Interviewer: Here are the two sequences.

The target, the 23S rRNA methyltransferase RlmB from Bacillota: MLVYGRNVAERIFKDEKLLKKVRKLKIEEKYYLKIQNLLGEFSKSKIKLARKSEIDNLTKDNHQGIIIDMEDYRYTPLNKILEKEYDKVLILDHILDPHNFGAIIRTAVAAGFNAIIIPNDRQVLVNSTVVKTSVGAVFDIDIVLVTNINNTIKTLKDNGFWIYGTVMNGKDYRDVNYDGKTCLVIGNEEKGMSKLVKESCDFLITIPISSKIDSLNASVAAGILIYEVVRSRK

The starting minibinder: MEREELREFNRRLLREFASRFASYYGFRSVDDALSFLSSDDLRELDKELDQYANAPPDDRPNARKPLFKKFRELFKDPIERRR

In silico complex, binder last:
Amino acid sequence: MLVYGRNVAERIFKDEKLLKKVRKLKIEEKYYLKIQNLLGEFSKSKIKLARKSEIDNLTKDNHQGIIIDMEDYRYTPLNKILEKEYDKVLILDHILDPHNFGAIIRTAVAAGFNAIIIPNDRQVLVNSTVVKTSVGAVFDIDIVLVTNINNTIKTLKDNGFWIYGTVMNGKDYRDVNYDGKTCLVIGNEEKGMSKLVKESCDFLITIPISSKIDSLNASVAAGILIYEVVRSRK
Amino acid sequence: MEREELREFNRRLLREFASRFASYYGFRSVDDALSFLSSDDLRELDKELDQYANAPPDDRPNARKPLFKKFRELFKDPIERRR
Repeated sequence: MLVYGRNVAERIFKDEKLLKKVRKLKIEEKYYLKIQNLLGEFSKSKIKLARKSEIDNLTKDNHQGIIIDMEDYRYTPLNKILEKEYDKVLILDHILDPHNFGAIIRTAVAAGFNAIIIPNDRQVLVNSTVVKTSVGAVFDIDIVLVTNINNTIKTLKDNGFWIYGTVMNGKDYRDVNYDGKTCLVIGNEEKGMSKLVKESCDFLITIPISSKIDSLNASVAAGILIYEVVRSRK
Repeated sequence: MEREELREFNRRLLREFASRFASYYGFRSVDDALSFLSSDDLRELDKELDQYANAPPDDRPNARKPLFKKFRELFKDPIERRR
């Protein structure tokens, strides 16, 4: 996958495991001179000095003078997170906008959530935009790719998780108990949670909003719910 | 596990489960939520609680499945039908 931007690049260079996954990079000379010490023993044969205009041909995004070709993002198997003492997990029920996904990842990492579970179909996957919009936070959390959200909810319940789904007409999100193993389900940007996923939840919660608007942005709603879980455990 | 210790363990676990439903459905207390259960409901739960409490530590994740299912059935389904 291609990765670009100075903040994400420096996150990669400071992590030996991530740097080993870099196949090659193109970088403006001025920026290379600033950060070459971060690259350590990274092979100089994999570094191509380039002008900004040459990098502009590879991406429409703001690359800030660097583009990295690295191994594709590696998802965590579900059974691996179940073996850990994880107690704060998200399910994204068909989030389609990479900017929403990236923002949710960033917020979840900031709040100390352990994992994000996504379906492999009709869902935005980890890509260059998601890496950039999460500001590299995507590398600091387990992201689990699953085939069926309902089966995953059943497995989580069997492993002691309580499942909280977000709806428009549920219990006020501030008035429920989030102790123990908690899974929040964040619905699709336009349609919310699918019917089957909603029926699989233990509790249906709502962020109260004024009647002047129909809904919140999905990443904003996720941020509110994520930090309510954190607040309630203090 | 001795019978008296088993009763205490089951009572604590039942109250922990009930507290989430008491919060969600707006009961004044855990005791008010537990009063929703009939004697027959409590006997069904006691069977599942006993199986969980007596399960080896390595098998407790599997023994938990029928307990969580029974508990959800006894609280969630009847309360939601009244609504």

Where do they meet?

Designer: Every structure and every effect on binding here is a computer prediction, not a measurement. The binder has 83 residues, so any higher number belongs to the target. The site includes the strand residues W162 and F203, nearby loops, and a helix carrying K157 and D158. On binder helix 1, F17, R20, F21 and Y24 cover W162 and F203 between them. Helix 4 adds K65, F68 and R72. This design is our baseline until a mutant outranks it.

Interviewer: What happens with F21L, K65Y and R72Y?

Designer: They are predicted to weaken binding greatly, leaving no reliable pose. In the baseline, F21 rests on W162 and F203, K65 touches D158, and R72 forms a salt bridge with D202. Losing a ring and a charge pair could both matter, but the effects can't be separated.

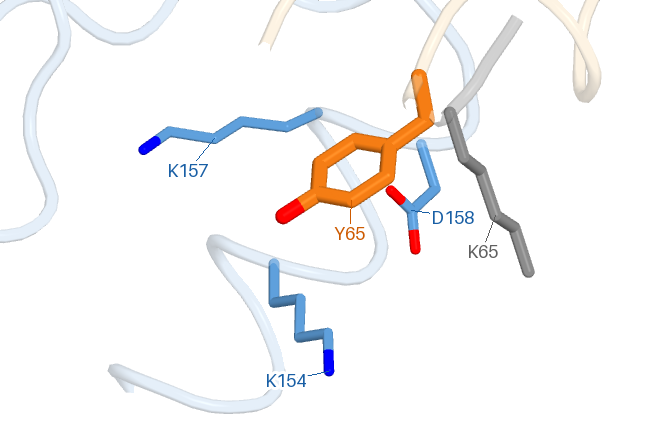
K65Y is overlaid on the earlier pose near target K154, K157 and D158, with the old side chain gray, the new one orange and target residues blue. The close-ups each come from a single predicted structure, whose polar contacts are dashed; the text follows the consensus of the predictions, so the two can differ.

Interviewer: And Y24I, F68V and R72T?

Designer: This mutant is expected to be a far weaker binder, with no dependable placement. Y24 lies against K171 and F203 and hydrogen-bonds to the L204 backbone, while F68 covers G160 and W162. Shorter, branched side chains probably can't replace those rings or reach D202 as R72 does.

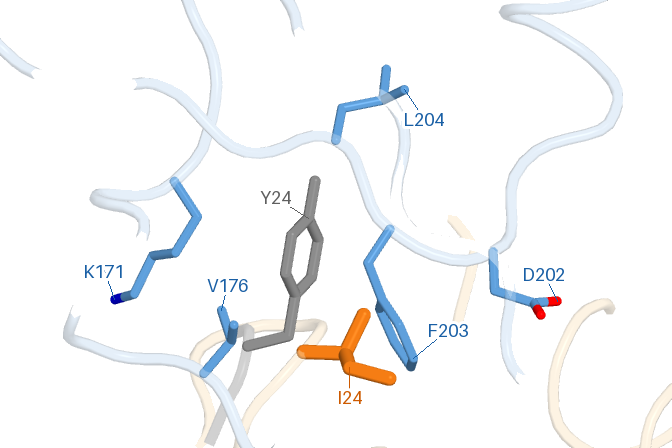
Y24I is overlaid on the earlier pose near target K171, F203 and L204.

Interviewer: What about R20H alone?

Designer: It is predicted to strengthen binding and becomes the baseline. Histidine gives up arginine's contact with N177 but still touches W162 and F203 and hydrogen-bonds to the D179 backbone. Binder E16 also gains packing and a hydrogen bond with W162. A compact polar ring may suit this aromatic patch better than a long, flexible chain.

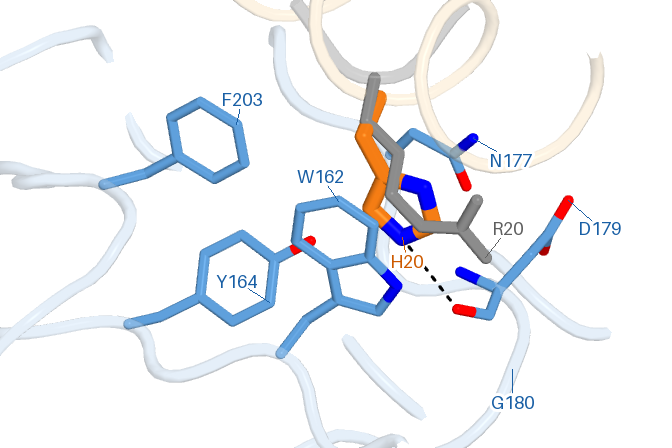
R20H is shown with target W162, D179 and F203.

Interviewer: How do E16Q, Y24E, R60Y and P61A fare?

Designer: They are predicted to diminish binding sharply, and the pose becomes uncertain. R60 and P61 sit beside D158, and E16 bonds to W162. Y24E is a plausible culprit, since it puts a charge where a ring meets V176, F203 and L204, but it isn't tested alone.

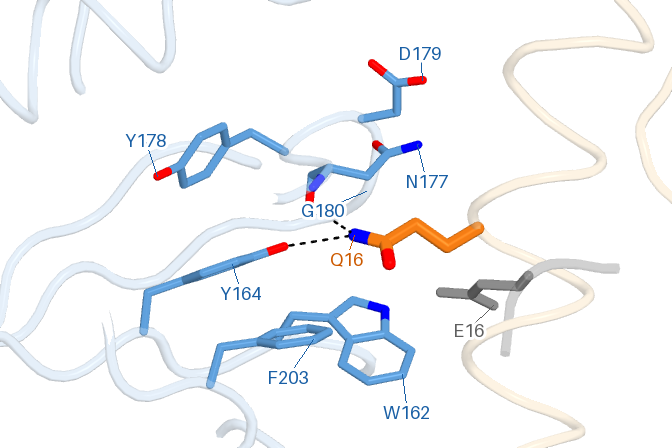
E16Q is shown with target W162 and D179.

Interviewer: Take S23Y, Y24S and G26E.

Designer: The mutant is expected to be a much weaker binder, and no trustworthy complex emerges. S23 hydrogen-bonds to the backbone of D175 and N177, where tyrosine may be too bulky. Serine at 24 would leave F203 less covered. G26 only grazes K171.

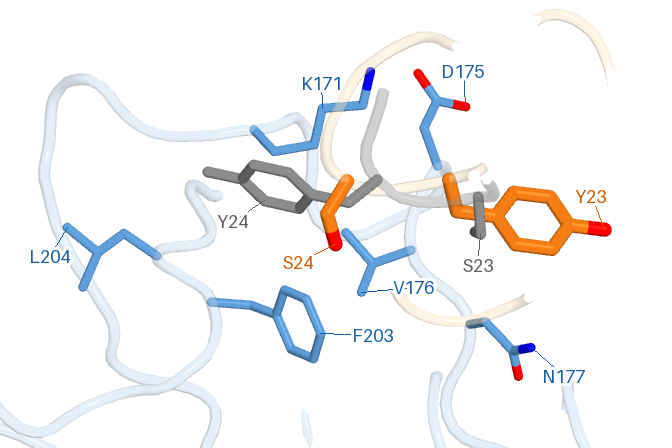
Y24S and S23Y are shown with target K171, D175, N177 and F203.

Interviewer: What do H20I and P61E do?

Designer: They are predicted to weaken binding. Isoleucine packs against W162, N177 and F203, but its side chain can't hydrogen-bond to D179. E61 lacks proline's contact with D158. The binder shifts, and E16 leaves W162, which new helix 4 contacts apparently don't offset.

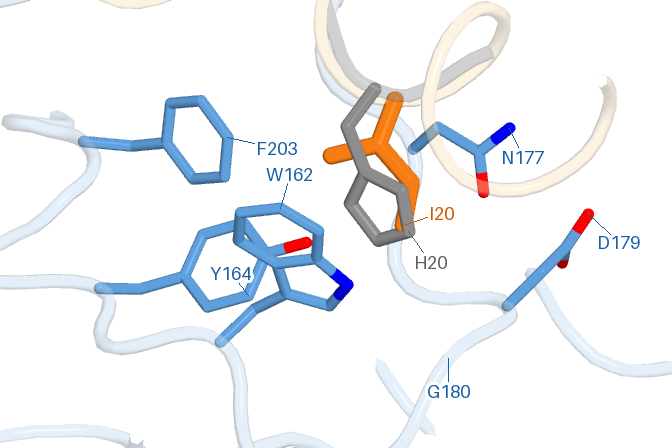
H20I is shown with target W162, N177, D179 and F203.

Interviewer: And H20Q, F21L, S23E and Y24K?

Designer: Binding is predicted to weaken severely, with no credible pose. Three rings that touch F203 disappear together. Lysine at 24 would also sit near K171, and glutamate at 23 near D175, so like charges may add to the damage.

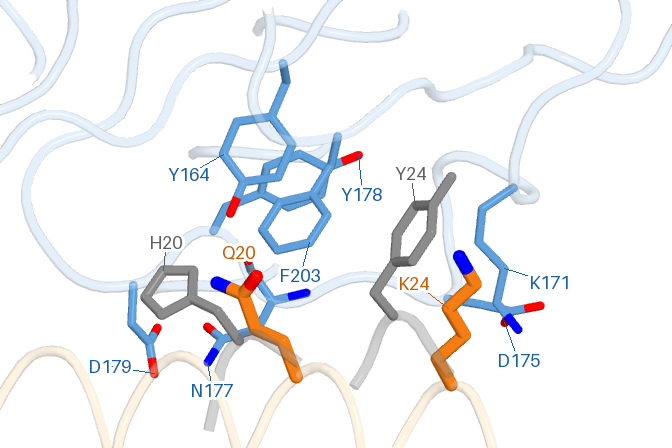
Y24K and H20Q are overlaid on the earlier pose near target K171, D179 and F203.

Interviewer: What about S19G, H20V, S23D and F68H?

Designer: These are predicted to diminish binding greatly, and the binder finds no settled position. S19 and H20 lose the side chains that bond to N177 and D179. S23D brings a negative charge toward D175, and F68H puts a more polar ring against W162 and F203. Any of these could contribute.

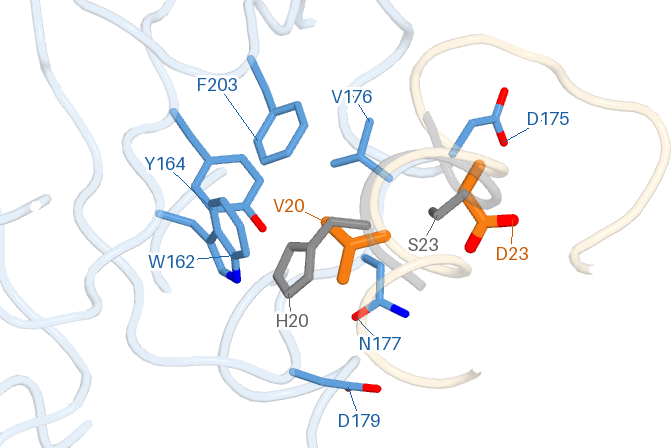
H20V and S23D are shown with target W162, D175, N177 and D179.

Interviewer: And H20L by itself?

Designer: It is expected to be a weaker binder. Like isoleucine, leucine touches W162, N177 and F203 but loses the D179 hydrogen bond. Again the pose moves and E16 parts from W162. This single mutation suggests that hydrophobic packing alone doesn't replace histidine.

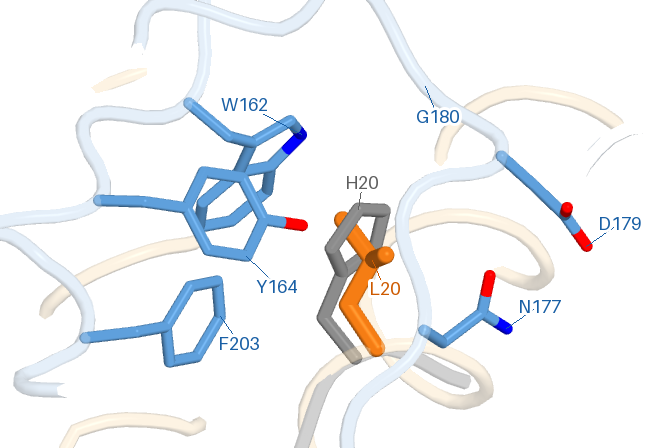
H20L is shown with target W162, N177, D179 and F203.

Interviewer: What comes of F21Y, K65G and K69R?

Designer: They are predicted to boost binding greatly, making a new baseline. Y21 keeps an aromatic ring on W162 and F203. R69 forms a salt bridge with D158, where K69 has no stable contact, and G65 just brushes that aspartate. The pose shifts, bringing H20 against N177 and D179. The salt bridge is an attractive explanation, but no mutation is isolated.

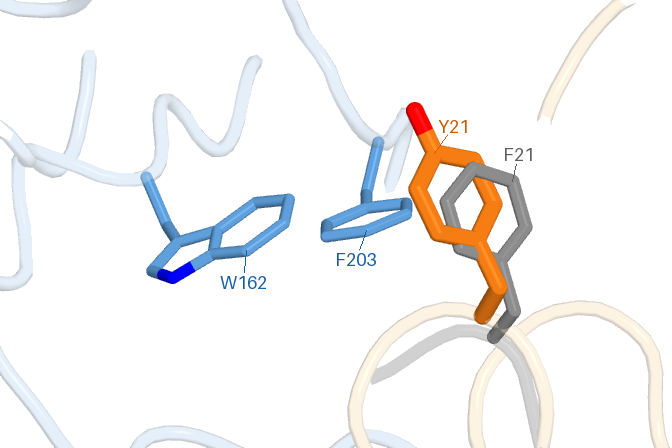
F21Y is shown with target W162 and F203.

Interviewer: How about A63E and R83Q?

Designer: They are predicted to weaken binding. Neither position holds a lasting contact before or after. Binder R64 is no longer near the like-charged K181, which should hardly hurt, so the contacts don't explain this result.

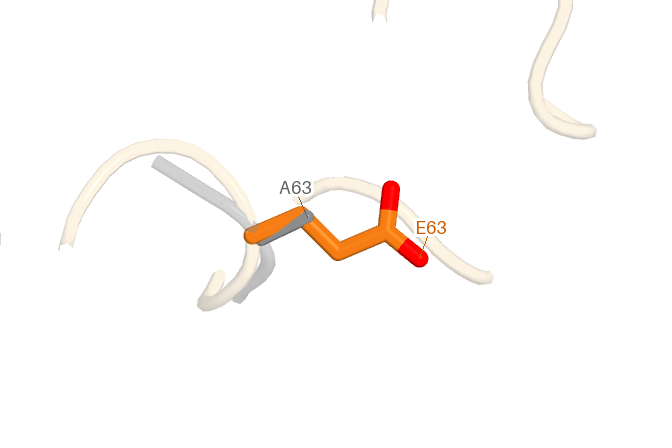
A63E is shown with no target residue close enough to draw.

Interviewer: And Y21E with R69Q?

Designer: This mutant is expected to be a far weaker binder, lacking a reliable pose. Glutamate replaces the ring on W162 and F203 with a charge, and neutral glutamine can't form a salt bridge with D158. Both are likely costs.

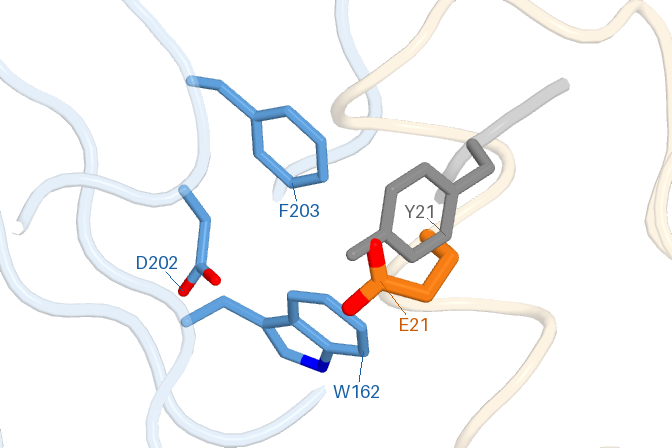
Y21E is overlaid on the earlier pose near target W162, D202 and F203.

Interviewer: What of E16D, Y24V, F68I and R69M?

Designer: They are predicted to diminish binding steeply, leaving the placement unresolved. Aspartate has less reach toward W162, and methionine has no charge for D158. The rings of Y24 and F68 also go, the latter now lying along D158, N159 and G160. Blame can't be apportioned.

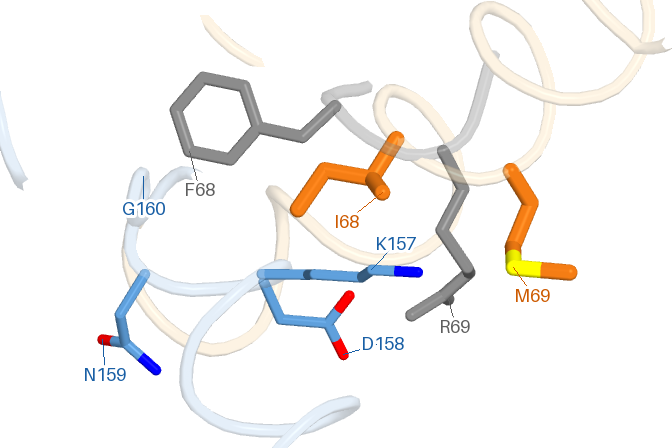
F68I and R69M are overlaid on the earlier pose near target D158, N159 and G160.

Interviewer: And E16L with R69K?

Designer: The pair is predicted to weaken binding greatly. L16 loses the hydrogen bond to W162 and hardly reaches it, although H20 gains such a bond. K69 keeps the positive charge but not the salt bridge, and R72 loses a hydrogen bond to the K157 backbone. Arginine's longer reach may matter at 69, though E16L could share the blame.

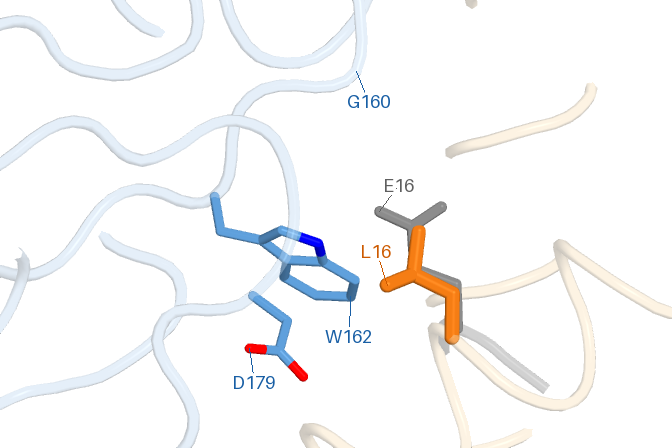
E16L is shown with target G160, W162 and D179.

Interviewer: What happens with R3E, S23A, P61K and F71L?

Designer: They are predicted to strengthen binding, and all four join the baseline. A23 still fits against V176 and N177 without serine's hydrogen bonds, so those appear dispensable. K61 gains a salt bridge with target E85, while positions 3 and 71 make no persistent contact. The new charge pair may help, but credit belongs to the group.

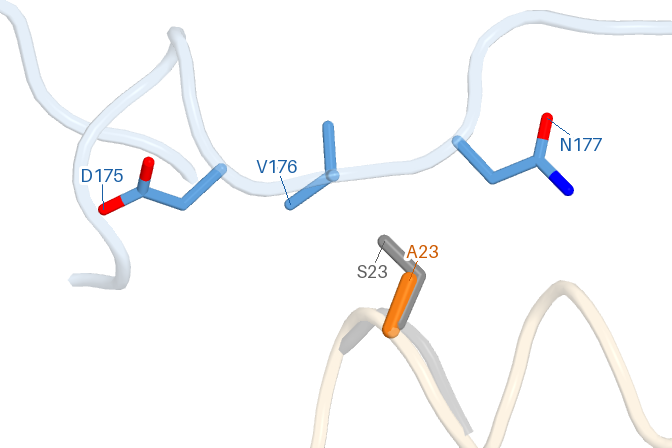
S23A is shown with target D175, V176 and N177.

Interviewer: And D31E?

Designer: Predicted binding is essentially unchanged, so the baseline stays. This helix 2 position keeps its charge and has no regular contact with the target either way.

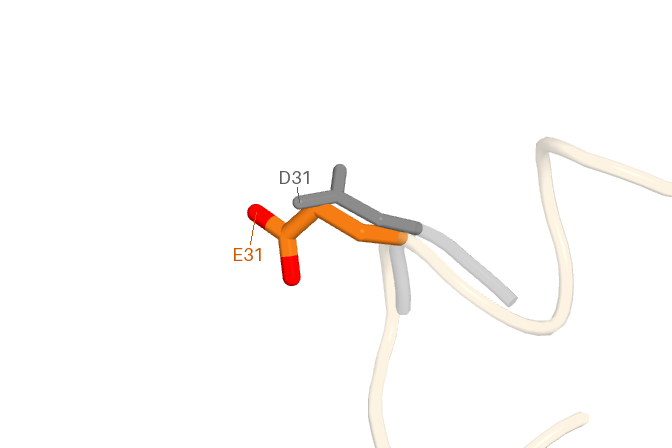
D31E is shown with no target residue close enough to draw.

Interviewer: What about S38T, F68Y and I79V?

Designer: The mutant is expected to bind about as well as the baseline and isn't carried forward. Y68 keeps the ring against D158 and G160 and adds N159, suggesting either aromatic fits. Positions 38 and 79 don't engage the target.

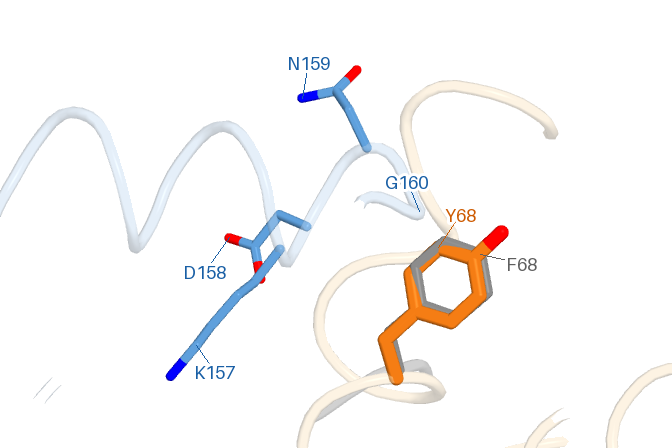
F68Y is shown with target D158, N159 and G160.

Interviewer: And P66A with P78A?

Designer: They are predicted to boost binding and enter the baseline. Neither position has a stable target contact, though R64 is no longer close to K181. Alanine restores a backbone hydrogen-bond donor that proline lacks, so helix 4 may be steadier. That is an inference the contacts don't establish.

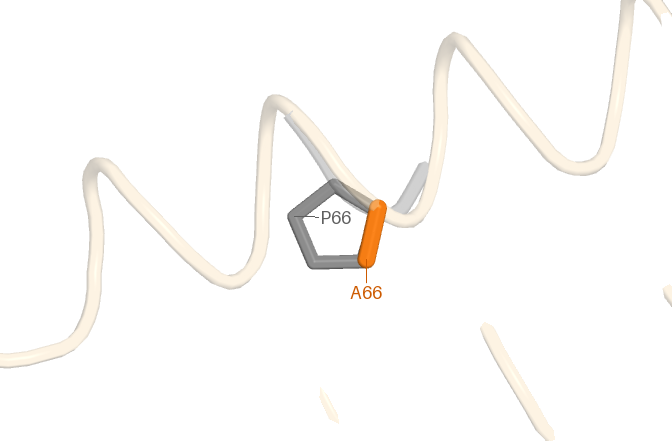
P66A is shown with no target residue close enough to draw.

Interviewer: Which design comes out best overall?

Designer: That one, which is expected to be a far stronger binder than the start and has a confidently predicted interface. It carries R3E, R20H, F21Y, S23A, P61K, K65G, P66A, K69R, F71L and P78A, although the K61 salt bridge isn't among its steady contacts.

Its sequence is: MEEEELREFNRRLLREFASHYAAYYGFRSVDDALSFLSSDDLRELDKELDQYANAPPDDRKNARGALFRKLRELFKDAIERRR

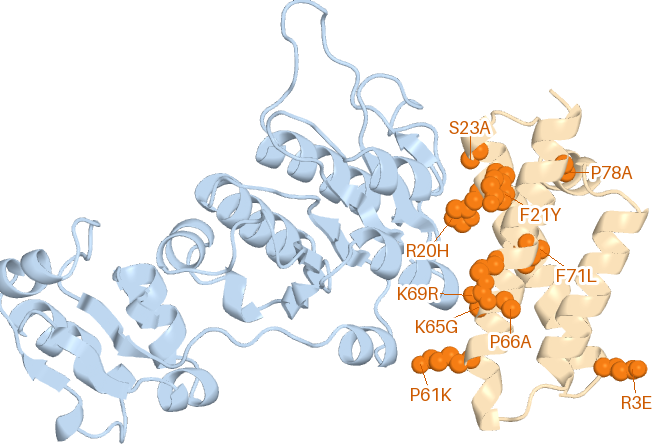
The final complex has the target in pale blue, the binder in pale orange and side chains that differ from the start as orange spheres.

Interviewer: So what does this target want from a binder?

Designer: The predictions favor rings over W162 and F203, supplied by binder F17, H20, Y21 and Y24, with hydrogen bonds at the edges: E16 to W162, S19 to N177, and H20 and Y24 to the backbone of D179 and L204. Position 23 does well small. On helix 4, they favor phenylalanine or tyrosine at 68, arginines at 69 and 72 to pair with D158 and D202, and alanine over proline at 66 and 78.

They disfavor aliphatic side chains at 20, and losing the ring at 21, 24 or 68, E16's hydrogen bond or either arginine. The evidence is most direct at position 20, since the other interface mutations all come in combinations.